Mutating a minibinder against a PqqD family protein

The target is a PqqD family protein from unclassified Bacteroidota, possibly a single domain of it.

Target sequence: MKSDYLNNDVIQRNPKLLSSQIDGETIMMNMHDGNYYGLNEIASRIWEVIEKPVEFNQLVETLLSEFDVEQETCTKDVSLFLKQLEQKKLIIVTNQNG

Starting binder: SNIVQYKADEEHLGIMQRLFALLQYLKANPGNADVEGALKEWKKLKKKAEKYMKKMRKKIKKGGLSPYDERALEIRVKMLQKILEDILELIKSN

This is the structural model for those sequences.
């Protein structure tokens, strides 16, 4: 698929979100669209890792160190998930110019 | 999908947007905020939020909601509680 995050793309949470843990689920609200979004366990870990801005490759490396998964699979799955977050304006992705 | 979407309503969104604006104001003005004005606004919004939360809790207690719909109401209540608490903490620390 066309999930083309560059290794040095910076992934960060949208600062205009409110989030909390509710009964073991990470819950976020984007004030722009008025919806709440809940994350499963793996998605919640990604959310935790991006508490501070991180580069895409560092995010993938962190998850590879924590989960028994092949790099190509992890990169693909993380990319698809980040695309969903970006579409819902839950994260901001900043391309670096080299 | 790793993301579940829970709907809110216009009343909930309206209260949340005003609370969030107040939260952002306090975060942007540490030590320089109009604390008296912030507390007054917080008290107004707390009353509105409490009335809304009471309605949602009543719906949950009545039963008959799907697990998804019940969860959506629980989230609305708990997130209102969270932002009210966060704002009060910032007011007290100013």
């Amino acid at each position: 698929m066309k999930s083309d995050y560059l290794n040095n793309d910076v992934i960060q949470r949208n600062p205009k979100l409110l989030s909390s843990q509710i009964d073991g689920e990470t819950i976020m609200m984007n004030m722009h669209d008025g919806n709440y979004y809940g994350l499963n366990e793996i998605a919640s870990r990604i959310w935790e890792v991006i508490e501070k801005p991180v580069e895409f490759n560092q995010l993938v490396e962190t998850l590879l160190s924590e989960f028994d998964v092949e790099q190509e699979t992890c990169t693909k799955d993380v990319s698809l998930f980040l695309k969903q977050l970006e579409q819902k304006k839950l994260i901001i992705v900043t391309n670096q110019n080299g | 999908s790793n993301i579940v979407q829970y709907k809110a309503d216009e009343e909930h969104l309206g209260i949340m947007q005003r609370l969030f604006a107040l939260l952002q104001y306090l975060k942007a003005n540490p030590g320089n905020a109009d604390v008296e004005g912030a507390l007054k606004e917080w008290k107004k919004l707390k009353k509105k939020a409490e009335k809304y939360m009471k309605k949602m809790r009543k719906k949950i207690k009545k039963g008959g909601l799907s697990p998804y719909d019940e969860r959506a109401l629980e989230i609305r209540v708990k997130m209102l509680q969270k932002i009210l608490e966060d704002i009060l903490e910032l007011i007290k620390s100013n």

All structures and binding changes here are computed predictions, not measurements.

1. The first mutant is Y6->R + M16->V + I75->T. Binder Y6 hydrogen-bonds to target E25, M16 touches target M29 and M31, and I75 touches target I27 and Y36. The model expects diminished binding. R6 loses E25, while V16 and T75 keep their partners, though smaller side chains may cover them less well. The starting binder remains the parent, the best design so far.

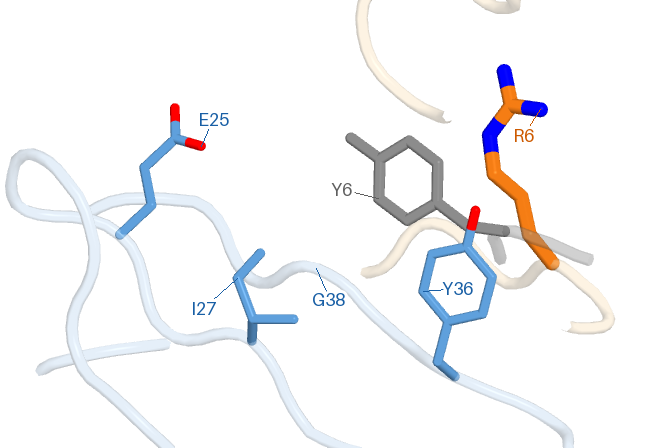
Y6->R near target E25 and Y36, with the old side chain gray, the new one orange and target residues blue. Only one of the repeated predictions is pictured each time, with dashes for its possible hydrogen bonds; the text counts only contacts that most of the models share.

2. In E74->D + K78->V, binder E74 lies near the like-charged target D23, while K78 salt-bridges to D23 and touches target I22. The predicted hold stays about as it was, and the parent stays. D74 still faces D23, and V78 keeps only I22, suggesting the salt bridge adds little.

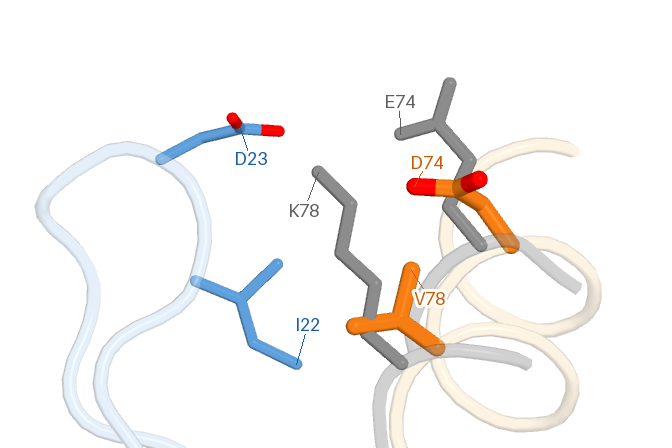
K78->V and E74->D beside target I22 and D23.

3. I3->N + Q17->L + I75->W alters binder I3, nestled among target Y37, F81, Q84, L85 and K88; Q17, bonded to the target M31 backbone; and I75, against target I27 and Y36. The predicted effect is much weaker binding. N3 shifts to target L39 and N40, L17 loses the bond, and W75 spreads to target Y37 and G38. Polar asparagine probably suits the largely nonpolar pocket poorly, and tryptophan may crowd its site.

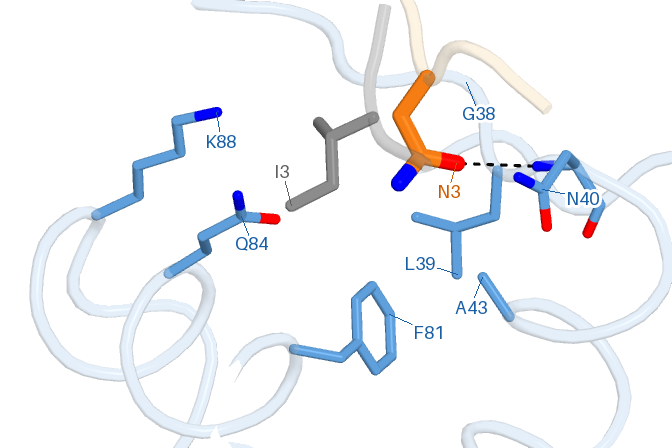
I3->N near target L39, N40 and F81.

4. I3->M + I75->L + K78->Y revisits the binder residues at the target's Y37 pocket, I27 patch and D23, respectively. The modelled grip tightens, making this the parent. M3 touches target Y37, L39 and Q84, L75 keeps I27 and Y36, and Y78 hydrogen-bonds to target S20. Reshaping nonpolar side chains may improve the fit, but no mutation is isolated.

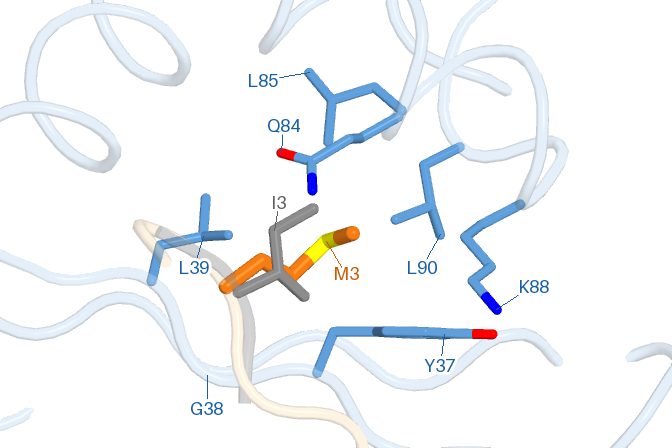
I3->M among target Y37, L39 and Q84.

5. In H12->E + N94->Q, binder H12 touches target M29 and hydrogen-bonds to target Y36, while N94 has no steady contact. The model expects essentially unaltered binding, so neither is kept. E12 retains the Y36 bond but loses M29, apparently at little cost.

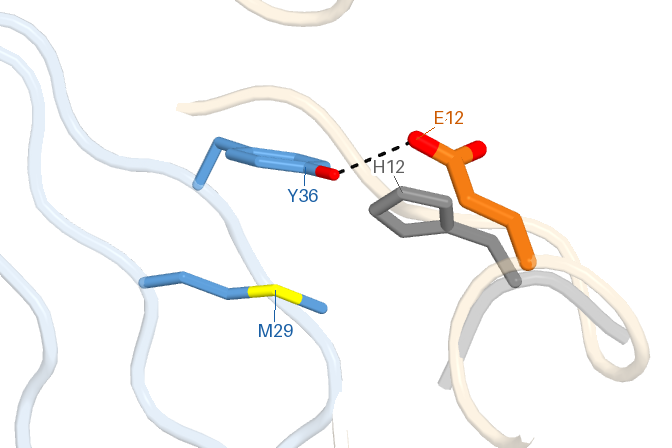
H12->E beside target M29 and Y36.

6. M53->I + Y78->K changes binder M53, which has no steady target contact, and Y78, which meets target S20 and I22. The predicted hold is tighter, and this becomes the parent. K78 touches target I22 and I27 and salt-bridges to target E25, while binder M3 gains target L85 and L90. I53 makes no steady contact but might act through the binder's fold.

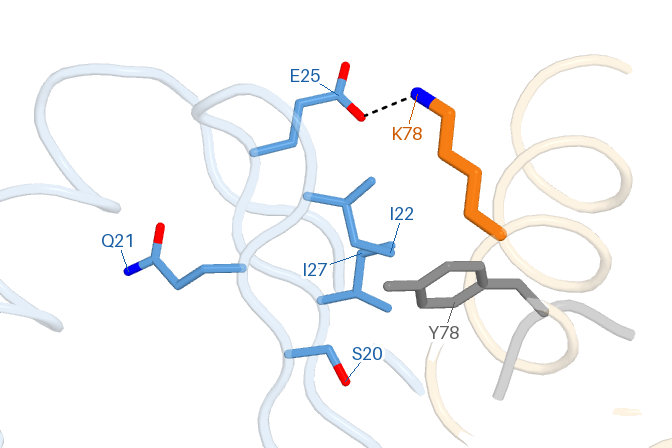
Y78->K near target S20, I22, E25 and I27.

7. In N2->D + K78->A, binder N2 hydrogen-bonds to target N40 and touches target A43 and F81, while K78 pairs with target E25. Binding is predicted to get neither stronger nor weaker, and the parent stays. D2 preserves the N40 bonds, and A78 keeps only target I22. The E25 bridge therefore seems an unlikely sole explanation for the previous gain.

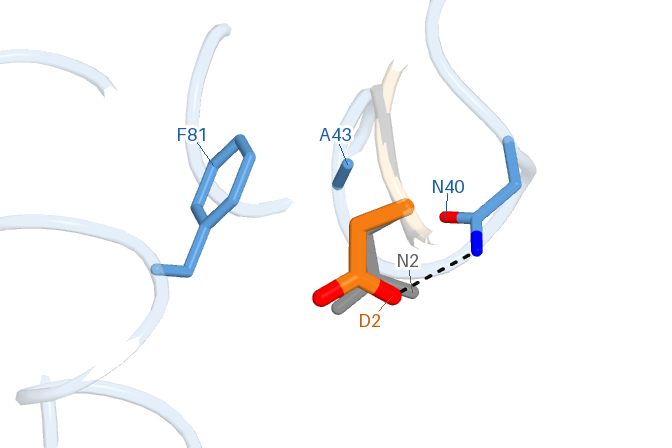
N2->D near target N40, A43 and F81.

8. N2->S + Y6->M + R76->Y replaces binder N2, bonded to target N40, and Y6 and R76, which both lean on target Y36, R76 with a hydrogen bond. The modelled grip loosens. S2 and M6 keep their backbone bonds, but the side-chain bond to N40, position 6's packing and position 76's bond disappear. Any of these losses could contribute.

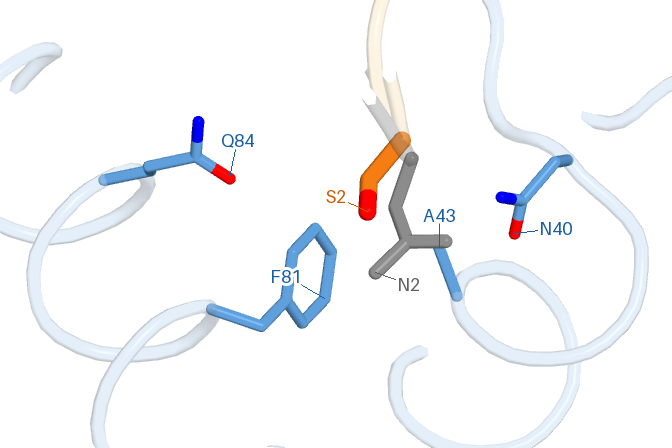
N2->S near target N40 and F81.

9. In L13->K + K82->Q, binder L13 rests against target M31 and G34, and K82 against target I22. The model expects diminished binding. K13 leaves M31 and bonds to the target H32 backbone, while Q82 only grazes target S20. The new bond probably fails to repay the lost nonpolar contact.

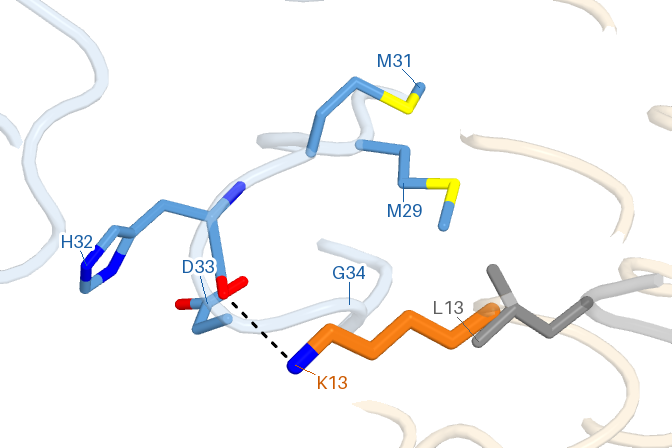
L13->K near target M31, H32, D33 and G34.

10. Y6->E + R76->W again changes two binder residues flanking target Y36. The predicted hold is looser. E6 keeps only the backbone pairing, and W76 touches Y36 without a hydrogen bond. These losses echo mutant 8, suggesting that Y36 benefits from both packing and a polar partner.

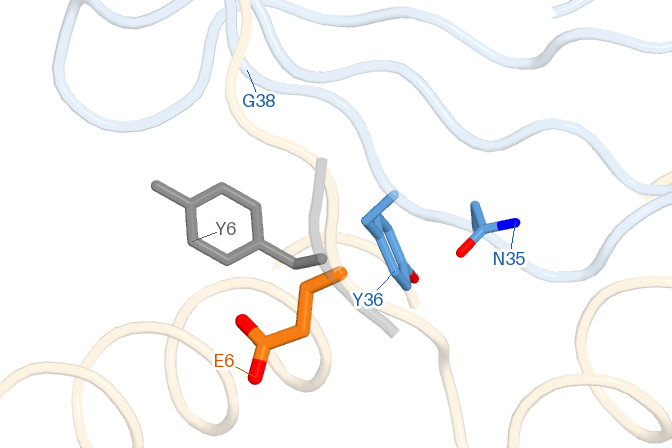
Y6->E beside target N35, Y36 and G38.

11. M3->H + V4->Y + K78->F alters binder M3, which fills the target pocket from Y37 to L90; V4, backbone-paired with target G38; and K78, bridged to target E25. The computed effect is much weaker binding. H3 retains only target L39, Y4 bonds to E25, and F78 touches target S20 and I22. As in mutant 3, the vacated pocket is the leading suspect.

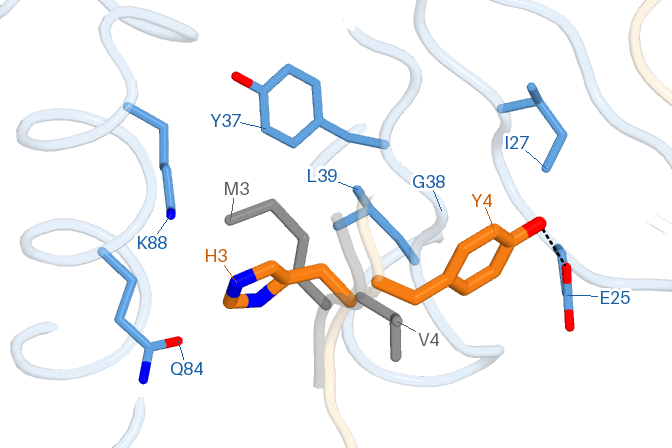
M3->H and V4->Y near target E25, Y37, G38 and L39.

12. In Y6->L + R71->K, binder Y6 lies against target Y36 and R71 salt-bridges to target E25. The modelled grip loosens sharply. L6 and K71 keep those contacts, although binder M3 loses target L85 and L90. The contacts do not readily explain so large a drop.

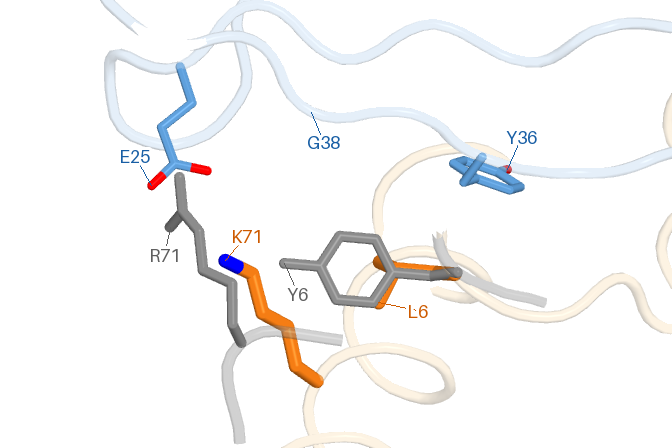
Y6->L and R71->K near target E25 and Y36.

13. Q5->K + R71->N + R76->N replaces binder Q5, hydrogen-bonded to target N35 and K88; R71, paired with target E25; and R76, bonded to target Y36. The model expects greatly diminished binding. K5 loses its bonds, N71 loses steady contact, and N76 only brushes Y36. Asparagine is probably too short at both sites, and K5 may repel K88.

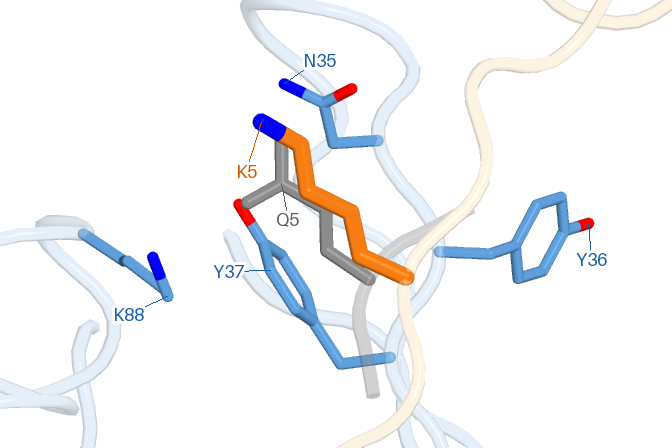
Q5->K near target N35, Y37 and K88.

14. In R71->Y + M79->F, binder R71 pairs with target E25 and M79 covers target I27, M29 and Y36. The predicted hold is about unchanged, so the parent stays. Y71 hydrogen-bonds to E25, while F79 leaves Y36 and spreads toward target L18, S19 and S20. A charge at 71 seems dispensable, unless F79 compensates.

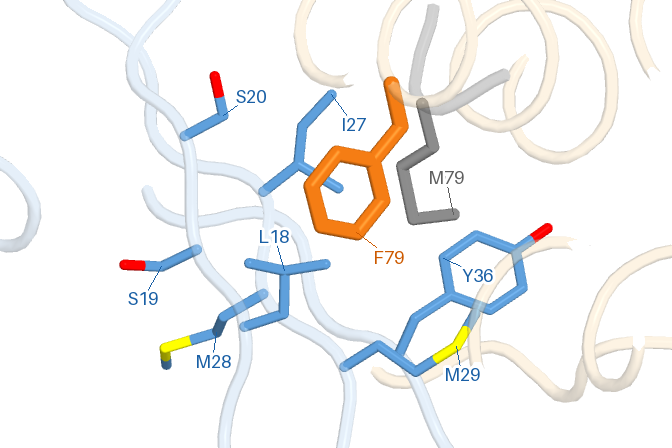
M79->F near target L18, S20, I27 and M29.

15. Y6->F + K7->R + L75->K changes binder Y6, against target Y36; K7, along target D33, G34 and N35; and L75, over target I27 and Y36. The predicted effect is much weaker binding. F6 keeps its contacts, R7 retains only the D33 backbone bond, and K75 trades Y36 for a bridge to target E25. Charge probably suits this nonpolar patch poorly.

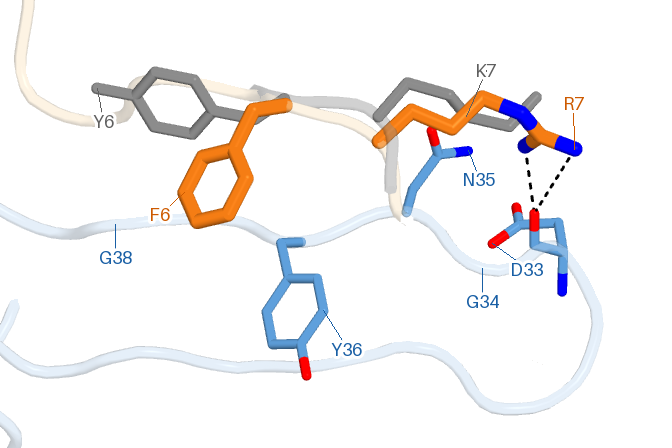
K7->R and Y6->F along target D33, G34, N35 and Y36.

16. In A8->M + L23->Y, binder A8 sits against target G34 and Y36, and L23 grazes target L18. The modelled grip loosens. M8 adds target M29 and N35, but neighboring binder K7 loses its contacts, and Y23 has no steady partner. The longer methionine may displace the binder's strand.

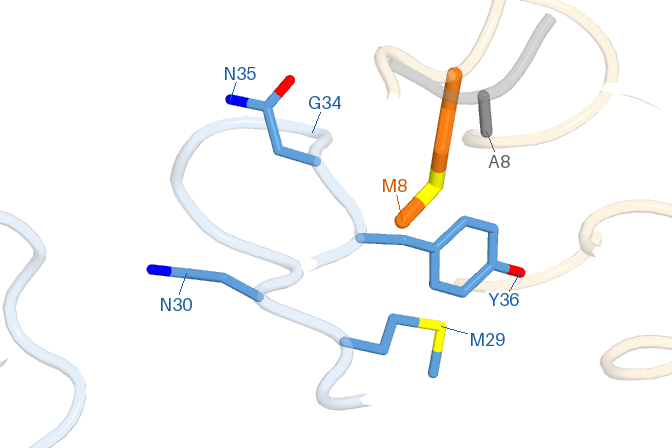
A8->M near target M29, G34, N35 and Y36.

17. Q5->S + L75->R replaces binder Q5, bonded to target N35 and K88, and L75, over target I27 and Y36. The model expects greatly diminished binding. S5 keeps only target Y37, and R75 swaps Y36 for a bridge to target E25. This resembles mutant 15, though Q5's lost bonds may share the blame.

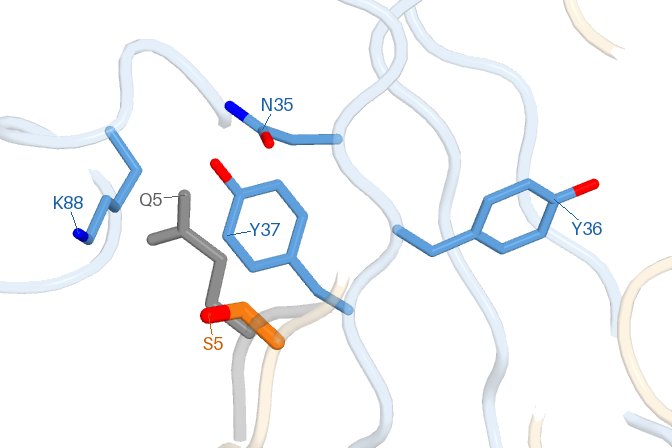
Q5->S near target N35, Y37 and K88.

18. In H12->F + K51->E, binder H12 touches target M29, and K51 has no steady contact. The predicted hold is tighter, and both mutations are kept. F12 contacts both M29 and target Y36, while E51 stays off the interface. A nonpolar ring plausibly suits these neighbors, although E51 could contribute indirectly.

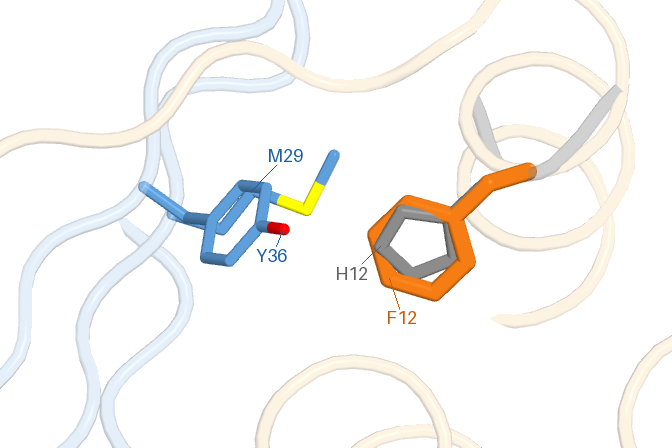
H12->F beside target M29 and Y36.

Mutant 18 is the best overall, carrying I3->M + H12->F + K51->E + M53->I + I75->L, and is predicted to bind far better than the starting design.

Final binder: SNMVQYKADEEFLGIMQRLFALLQYLKANPGNADVEGALKEWKKLKKKAEEYIKKMRKKIKKGGLSPYDERALELRVKMLQKILEDILELIKSN

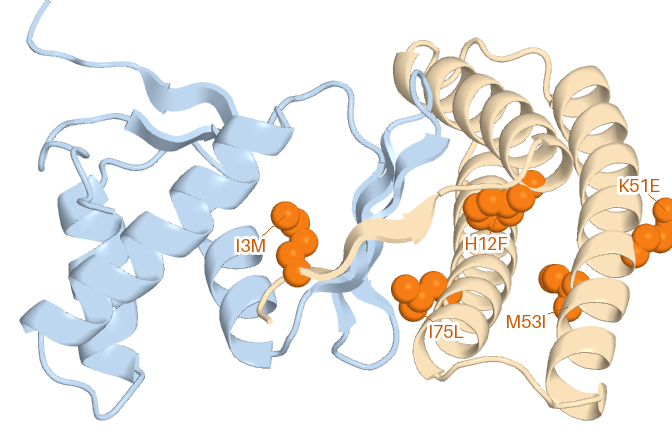
The final complex, with the target pale blue, the binder pale orange and side chains that differ from the start as orange spheres.

The predictions favor a binder whose first strand and flanking loops pair with the target backbone at N40, G38, Y36 and G34. Binder position 3 prefers a flexible nonpolar side chain such as methionine for the target's Y37, L39, L85 and L90 pocket. Binder F12, L13, M16, L75 and M79 supply nonpolar cover for target I27, M29, M31 and Y36. Binder Q5 offers hydrogen bonds to target N35 and K88, Y6 and R76 flank target Y36, and arginine or tyrosine at 71 reaches target E25. Position 78 appears tolerant.

The predictions argue against polar residues at binder positions 3 and 75, lysine at 13, extra bulk at 8 or 75, and replacing Q5, Y6 or R76. Because these mutations always came in combination, each individual preference remains an inference.